The starting design is an 89-residue minibinder that lays two helices against a DUF937 domain-containing protein from Dokdonella.

Target: MALLEDILNRYLGGAAGANSAAEDFSHVAQNVPPDVLSKGIGAAFGSNATPDVGQMVAQTFANATPEQRAALLNHLAEMLGPNAGAVLGGLLGQGGAVGSVTADQAQQVDPQQVQVAVTQAQRHDPGIVDGLSDFYAQHSGLIKTLGGAALTIALAKISQHMKTA

Starting design: DNFFFLDFMKLLVANQRKKLKKIDDLEELKKLRKLVEINIKNSKKQVKKEVKAMSDKKEIKEYKKEADKLLKELEKILKDVEKKIKKAQ

Here is the predicted structure of the unmutated complex.
Amino acid sequence: MALLEDILNRYLGGAAGANSAAEDFSHVAQNVPPDVLSKGIGAAFGSNATPDVGQMVAQTFANATPEQRAALLNHLAEMLGPNAGAVLGGLLGQGGAVGSVTADQAQQVDPQQVQVAVTQAQRHDPGIVDGLSDFYAQHSGLIKTLGGAALTIALAKISQHMKTA
Amino acid sequence: DNFFFLDFMKLLVANQRKKLKKIDDLEELKKLRKLVEINIKNSKKQVKKEVKAMSDKKEIKEYKKEADKLLKELEKILKDVEKKIKKAQ
């Protein structure tokens, strides 16, 4: 659409400031394919201009609703496969069934524990960053809490990918 | 991977030590104390589960040794947090 192309061109040309990135990201997230959105979020996670992945995930978790917190923890457990029980046990104090973290349980988890869990998951399997990027593509409202630098990087990557697609 | 959880505990210890060095505010120290207490409780439960699921005697001995070391490090962090709280009061 014309409005989408105008936004994307701003990030390709370098004219956009970080102050407008949250609004621009919200619009772009509604109008691009989920896999393209995920690639942009992945670029923000992988950038040396942004904090470590564990720190960024913990920040979004801290600002998430109980239901969003549960969704994130269930997705993390899914990505961990056979190691899910160990991480959920460390976070919750009891072994959980796969996919069974409730909103009430998720509220008991401190974001600092999430930072540790994601950091360990990443060290064990760097590929979890792609799965996290997919998660945030489906929960794009959460990624806005990362601030303008991360969003600008994501938007630039989305713009580049859409131009070559 | 039976040692995946021990690696998690190592990162937890490092994270908690780093936080303790950076905070001096009484209310933040009280929050950290509560978090360390929770981490000790949860880690003890998970270590017990991990050991119960193991069958190799040599592996169990090695796991218990390392787990005990890490639990002691968390207990030391708790004591150090309590000392900082007392000093800040």

The binder's first helix sets Phe4, Phe5, Phe8 and Leu11 against the target's helical stretches around Ala86 and Val116. Its second helix runs past the target's Asp110, Gln113 and Gly93. Every structure and outcome here is a computer prediction, not a laboratory measurement.

## Trial 1: Positions 5 and 39

In Phe5→Leu + Asn39→Pro, the original phenylalanine rests on the target's Ala86 and Gly90, and the asparagine hydrogen-bonds to its Gln113. On this prediction, the pair would make binding far weaker. No reliable pose emerges. Proline cannot supply that bond and may distort the helix, though either replacement could be responsible.

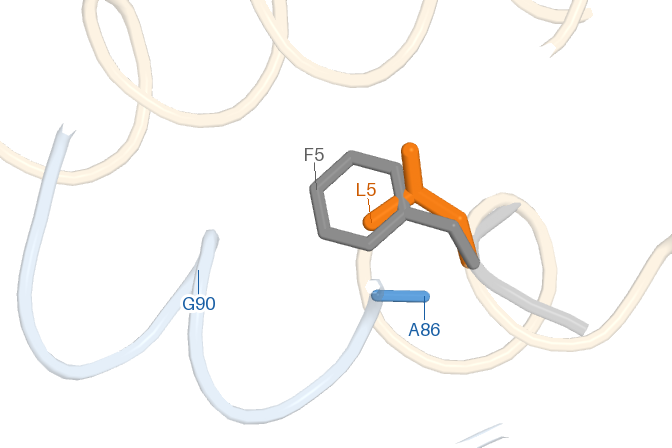
Phe5→Leu near the target's Ala86 and Gly90, with the old side chain gray, the new one orange and target residues blue. Dashes in these pictures mark polar contacts in a single prediction; the text goes by what most predictions agree on, which may be fewer bonds.

## Trial 2: Positions 5, 39 and 49

Phe5→Asn + Asn39→Asp + Lys49→Ile changes the same two residues and a lysine grazing the target's Gly95. The modeled trio appears to impair binding severely. Its placement is uncertain. Losing both an aromatic ring and a hydrogen-bond donor is a plausible cause.

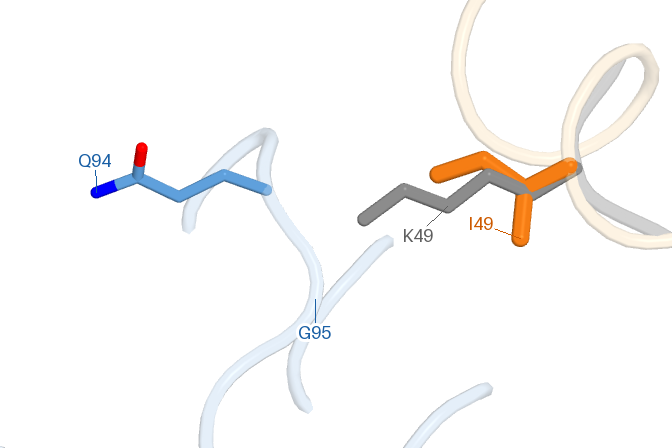
Lys49→Ile, overlaid on the earlier pose, near the target's Gln94 and Gly95.

## Trial 3: Positions 4 and 7

Phe4→Asn + Asp7→Ala replaces a ring nestled among the target's Asn83, Val87, Gln120 and His124, and an aspartate brushing its Gln120. Compared with the best design so far, this is predicted to reduce affinity sharply. The binder finds no dependable position, probably because small, polar asparagine cannot fill the ring's space.

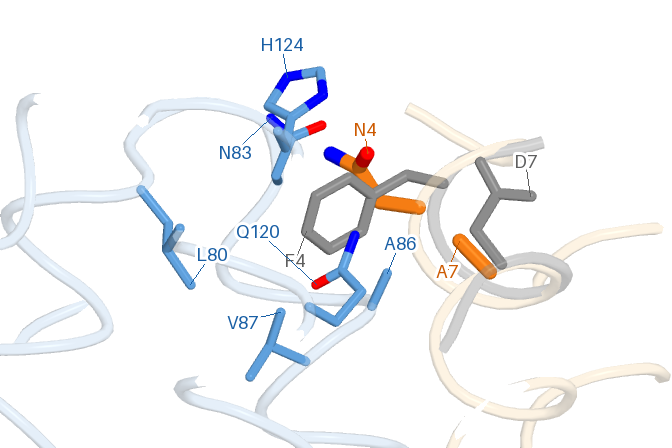
Phe4→Asn + Asp7→Ala near the target's Asn83, Val87, Gln120 and His124.

## Trial 4: Positions 5 and 45

Phe5→Tyr + Lys45→His alters the ring over the target's Ala86 and Gly90 and a lysine lying against its Gly93. On this prediction, binding would be weaker. Tyrosine keeps both contacts, while histidine only skims the target's Gln94. The cost may lie in the added hydroxyl or the lost lysine packing.

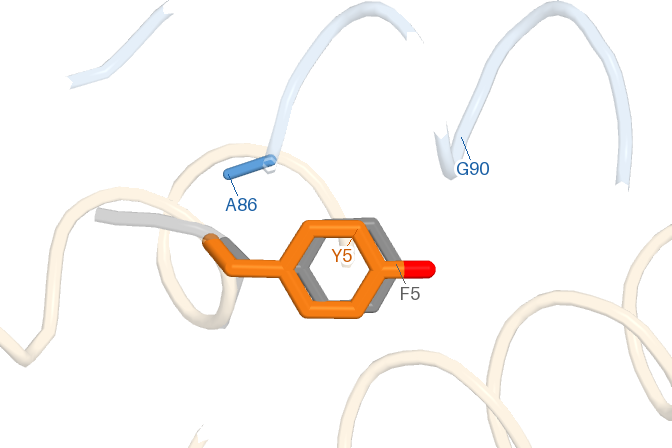
Phe5→Tyr beside the target's Ala86 and Gly90.

## Trial 5: Positions 15, 35 and 41

In Asn15→Lys + Leu35→Phe + Lys41→Arg, the asparagine meets the target's Gln112 and Val116, the leucine meets its Asp110 and Gln113, and the lysine has no lasting partner. The modeled combination appears to impair binding greatly. No trustworthy pose results, perhaps because larger side chains crowd the interface.

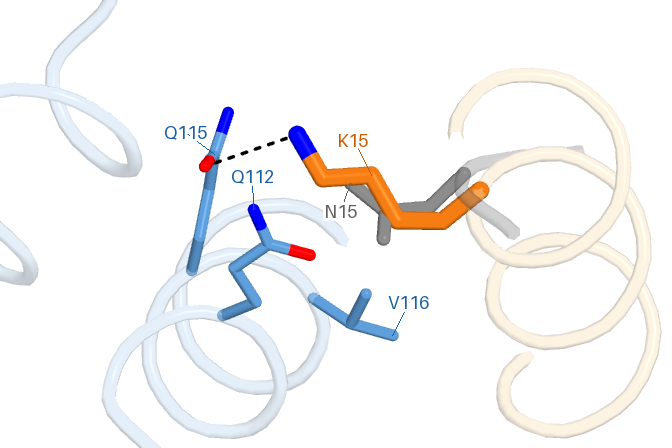
Asn15→Lys near the target's Gln112, Gln115 and Val116.

## Trial 6: Position 35

Leu35→Phe now comes alone, replacing the leucine against the target's Asp110 and Gln113. It is predicted to reduce affinity relative to the best design so far. The ring keeps Asp110 but loses Gln113, suggesting a poorer fit. This loss is milder than in trial 5, so the other replacements there probably contribute.

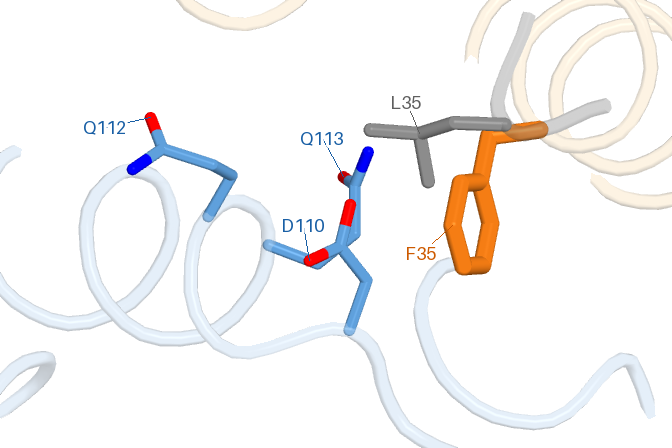
Leu35→Phe near the target's Asp110, Gln112 and Gln113.

## Trial 7: Positions 5 and 49

Phe5→Met + Lys49→Glu exchanges the ring on the target's Ala86 and Gly90 and the lysine near its Gly95. On this prediction, binding would be much weaker. Methionine retains only Ala86 and glutamate makes no stable contact, although the binder's Asn42 gains a hydrogen bond to the target's Gly93 backbone. A flat ring may cover glycine's exposed backbone better than a flexible chain does.

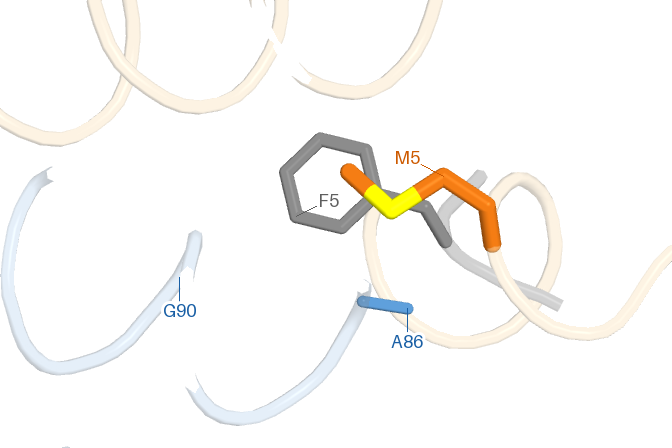
Phe5→Met beside the target's Ala86 and Gly90.

## Trial 8: Position 11

Leu11→Asp puts a charge where leucine leans on the target's Thr119 and Gln120. As modeled, it appears to impair binding. Aspartate forms a salt bridge with the target's Arg123 but gives up the packing. Water competes for surface charges, so the bridge probably repays too little.

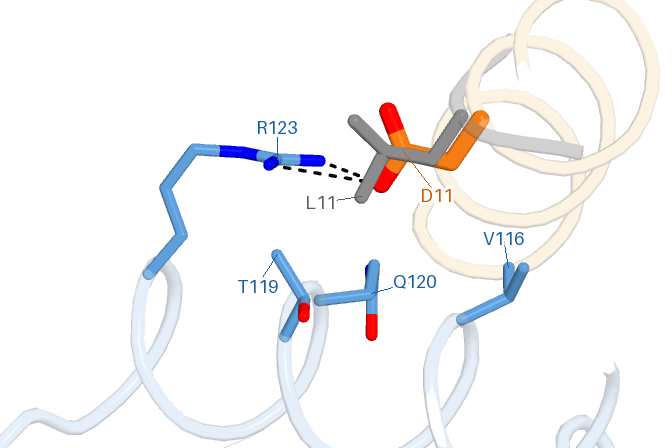
Leu11→Asp near the target's Thr119, Gln120 and Arg123.

## Trial 9: Positions 11 and 16

Leu11→Gly + Gln16→Tyr removes the side chain on the target's Thr119 and Gln120 and enlarges one grazing its Gln112. Against the best design so far, the pair is predicted to reduce affinity. Glycine and tyrosine merely brush the target's Val116 and Gln113, respectively. As in trial 8, lost leucine packing is a likely cause.

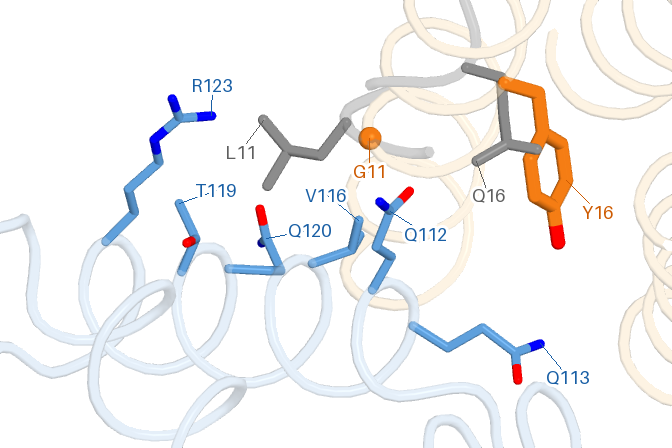
Leu11→Gly + Gln16→Tyr near the target's Gln112, Gln113, Val116, Thr119 and Gln120.

## Trial 10: Positions 7, 16 and 46

Asp7→Leu + Gln16→Asn + Gln46→Tyr changes two residues lightly touching the target's Gln120 and Gln112, and a glutamine resting on its Ala86. On this prediction, binding would be far weaker. Leu7 stays marginal and Asn16 loses touch, while Tyr46 lies on the target's Gly85 and Ala86, hydrogen-bonding to the latter's backbone. Other contacts form too, but the binder's Leu11 leaves the target's Thr119. The bulky ring may shift the fit, though the contacts do not explain so large a loss.

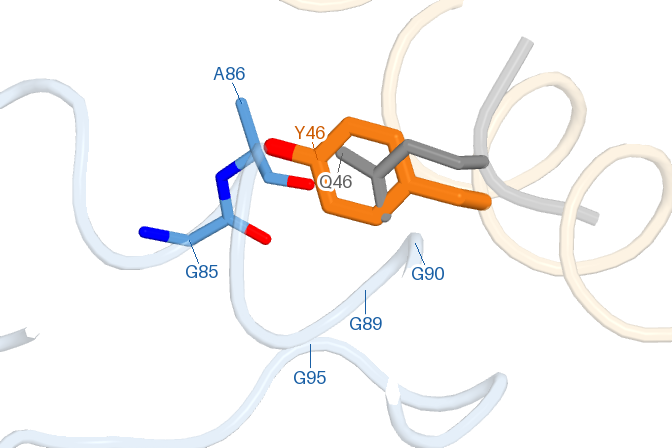
Gln46→Tyr near the target's Gly85, Ala86, Gly89 and Gly90.

## Trial 11: Position 1

Asp1→His replaces the binder's first residue, which grazes the target's Asn83 and His124. As modeled, it appears to enhance binding, and it is carried forward. Histidine has no steady partner on the target, so contacts do not explain the gain.

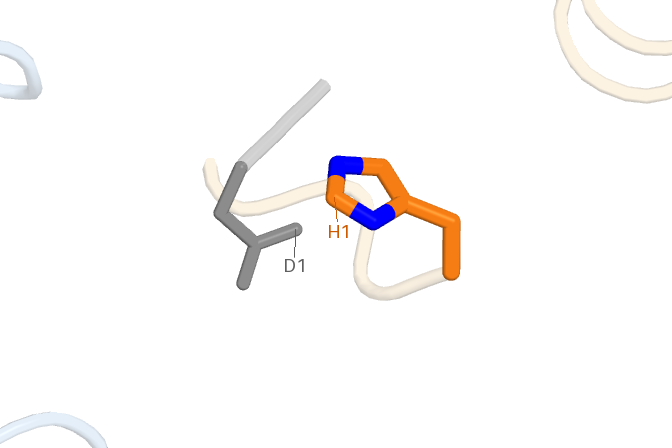
Asp1→His, with the old binder overlaid on the new pose and no target residue close enough to draw.

## Trial 12: Positions 16, 46 and 49

In Gln16→Glu + Gln46→Asp + Lys49→Tyr, Gln46 sits on the target's Ala86, while Gln16 and Lys49 skim its Gln113 and Gly95. Compared with the best design so far, now carrying His1, this is predicted to reduce affinity steeply. No convincing pose appears. Added negative charge may suit these uncharged patches poorly.

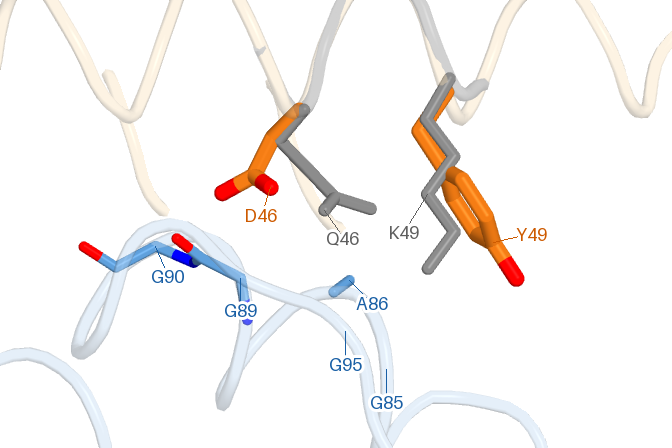
Gln46→Asp + Lys49→Tyr, overlaid on the earlier pose, near the target's Ala86, Gly90 and Gly95.

## Trial 13: Positions 2, 7 and 49

Asn2→Leu + Asp7→Thr + Lys49→Gln alters residues only just reaching the target's His124, Gln120 and Gly95, respectively. On this prediction, binding would be weaker. Leucine loses contact, threonine settles against Gln120, and glutamine brushes the target's Gly95 and Gly96. These small shifts offer no clear explanation.

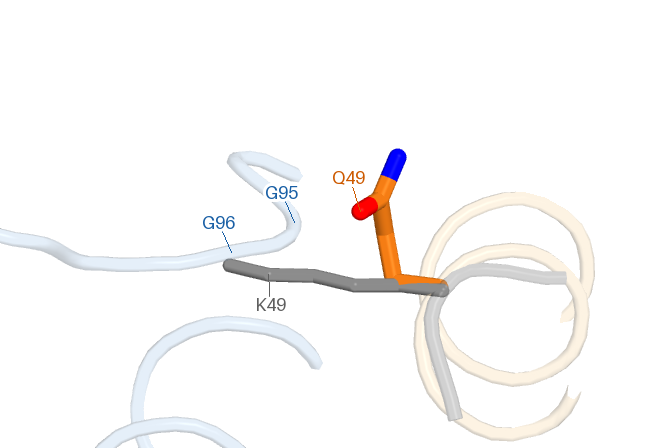
Lys49→Gln near the target's Gly95 and Gly96.

## Trial 14: Position 50

Glu50→Phe replaces a glutamate in faint contact with the target's Ala86. In the model, it appears to impair binding greatly. The ring settles on Ala86, but the binder's Gln46 moves from there to the target's Gly89, and Phe5 loses the target's Gly90. The newcomer seems to displace neighbors that already fit.

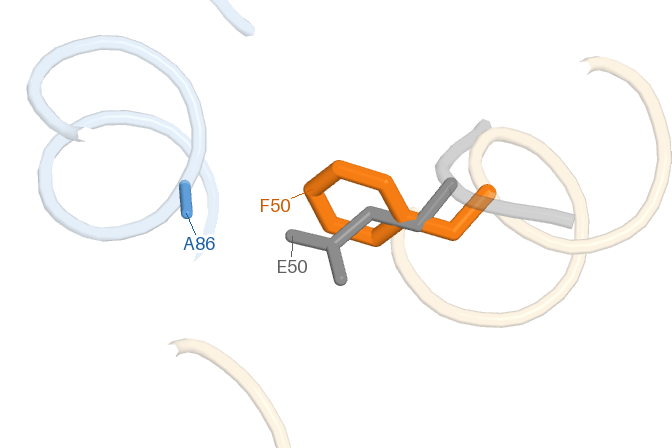
Glu50→Phe beside the target's Ala86.

## Trial 15: Positions 12, 38 and 45

In Leu12→Ile + Ile38→Lys + Lys45→Ile, Leu12 by now only grazes the target's Gln113 and Val116, Lys45 skims its Gly93, and Ile38 has no regular partner. The trio is predicted to enhance affinity over the best design so far, and all three are kept. Ile12 still touches lightly, Lys38 hydrogen-bonds to the target's Gln108 backbone, and Ile45 rests on its Gln94. The binder's Phe8 also reaches the target's Val87. Snugger packing may help, but no replacement can be credited individually.

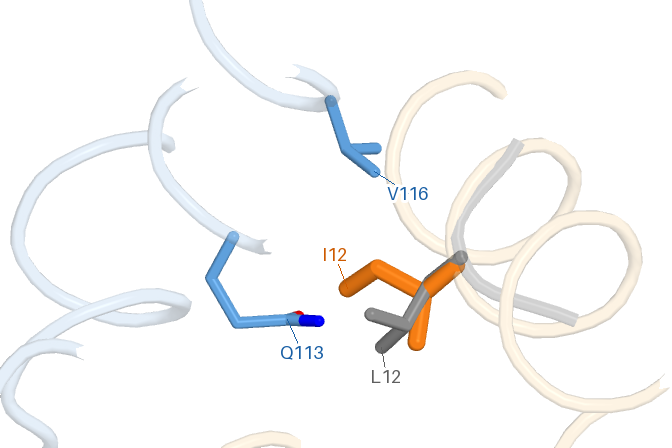
Leu12→Ile near the target's Gln113 and Val116.

## Trial 16: Positions 19 and 38

Lys19→Asn + Lys38→Leu replaces one lysine lying against the target's Gln112 and another bonded to its Gln108 backbone. On this prediction, binding would be stronger, and both replacements are retained. Asn19 hydrogen-bonds to Gln112, a natural pairing of amides, while Leu38 makes no lasting contact. The Gln108 bond thus looks dispensable, and the gain may come from the new bond or from leucine's preference for helices.

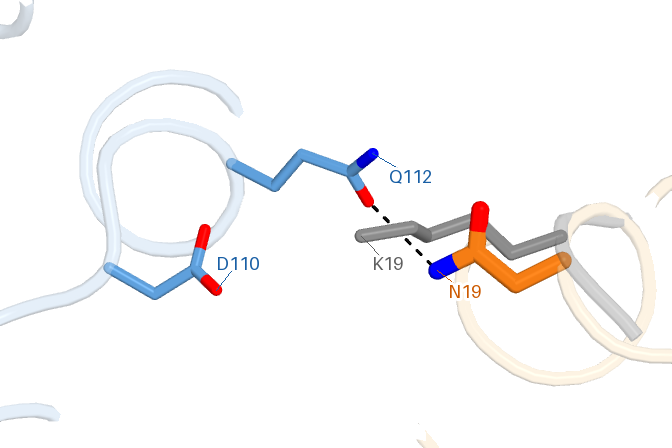
Lys19→Asn near the target's Asp110 and Gln112.

## Trial 17: Positions 15 and 35

Asn15→Tyr + Leu35→Tyr replaces the residues against the target's Val116 and its Asp110 and Gln113. Relative to the best design so far, the pair is predicted to reduce affinity sharply. The binder adopts a different pose, with Tyr15 on the target's Met162 and Ala165 and Tyr35 on its Val32 and Pro33. The original site probably accommodates these rings poorly.

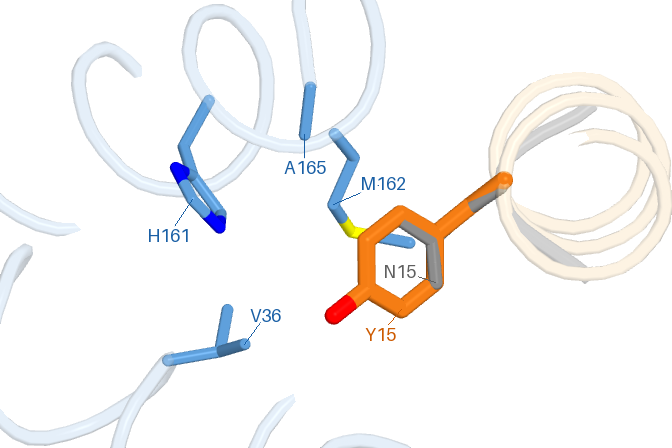
Asn15→Tyr, with the old binder overlaid on the new pose, near the target's Val36, His161, Met162 and Ala165.

## What the predictions favor

The best design overall comes from trial 16 and differs from the start by Asp1→His + Leu12→Ile + Lys19→Asn + Ile38→Leu + Lys45→Ile. It is predicted to bind far better, with a confidently modeled interface.

Final design: HNFFFLDFMKLIVANQRKNLKKIDDLEELKKLRKLVELNIKNSKIQVKKEVKAMSDKKEIKEYKKEADKLLKELEKILKDVEKKIKKAQ

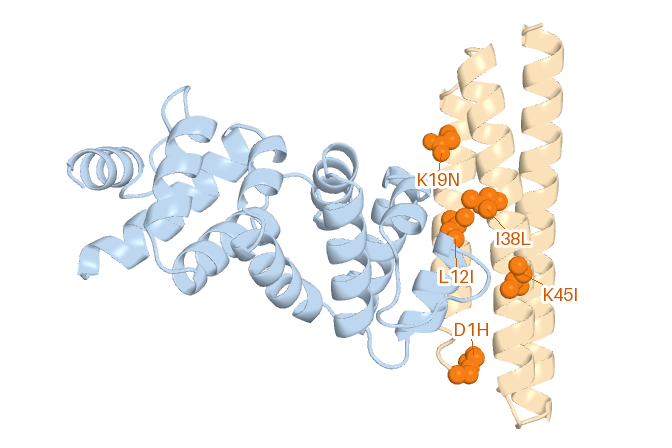
The final complex, with the target pale blue, the binder pale orange and side chains that differ from the start as orange spheres.

The predictions favor a hydrophobic core on the binder's first helix: Phe4 among the target's Asn83, Val87, Gln120 and His124, Phe5 over its Ala86 and Gly90, Phe8 against its Val87, Val116 and Ala117, and Leu11 on its Thr119, Gln120 and Arg123. On the second helix, Leu35 fits the target's Asp110 and Gln113, and Ile45 meets its Gln94.

Neutral amides complete the modeled interface. The binder's Asn19, Asn39 and Asn42 hydrogen-bond to the target's Gln112, Gln113 and Gly90 backbone, while Asn15 and Gln46 rest on its Val116 and Ala86. Phe8 and Asn42 are never varied, so their value is inferred from contacts alone.

Single replacements argue against aspartate at binder position 11 and phenylalanine at 35 or 50. Combined ones suggest, less firmly, leaving positions 4, 5, 15, 39, 46 and 49 alone. Above all, the predictions discourage gaining a new contact at the expense of existing packing.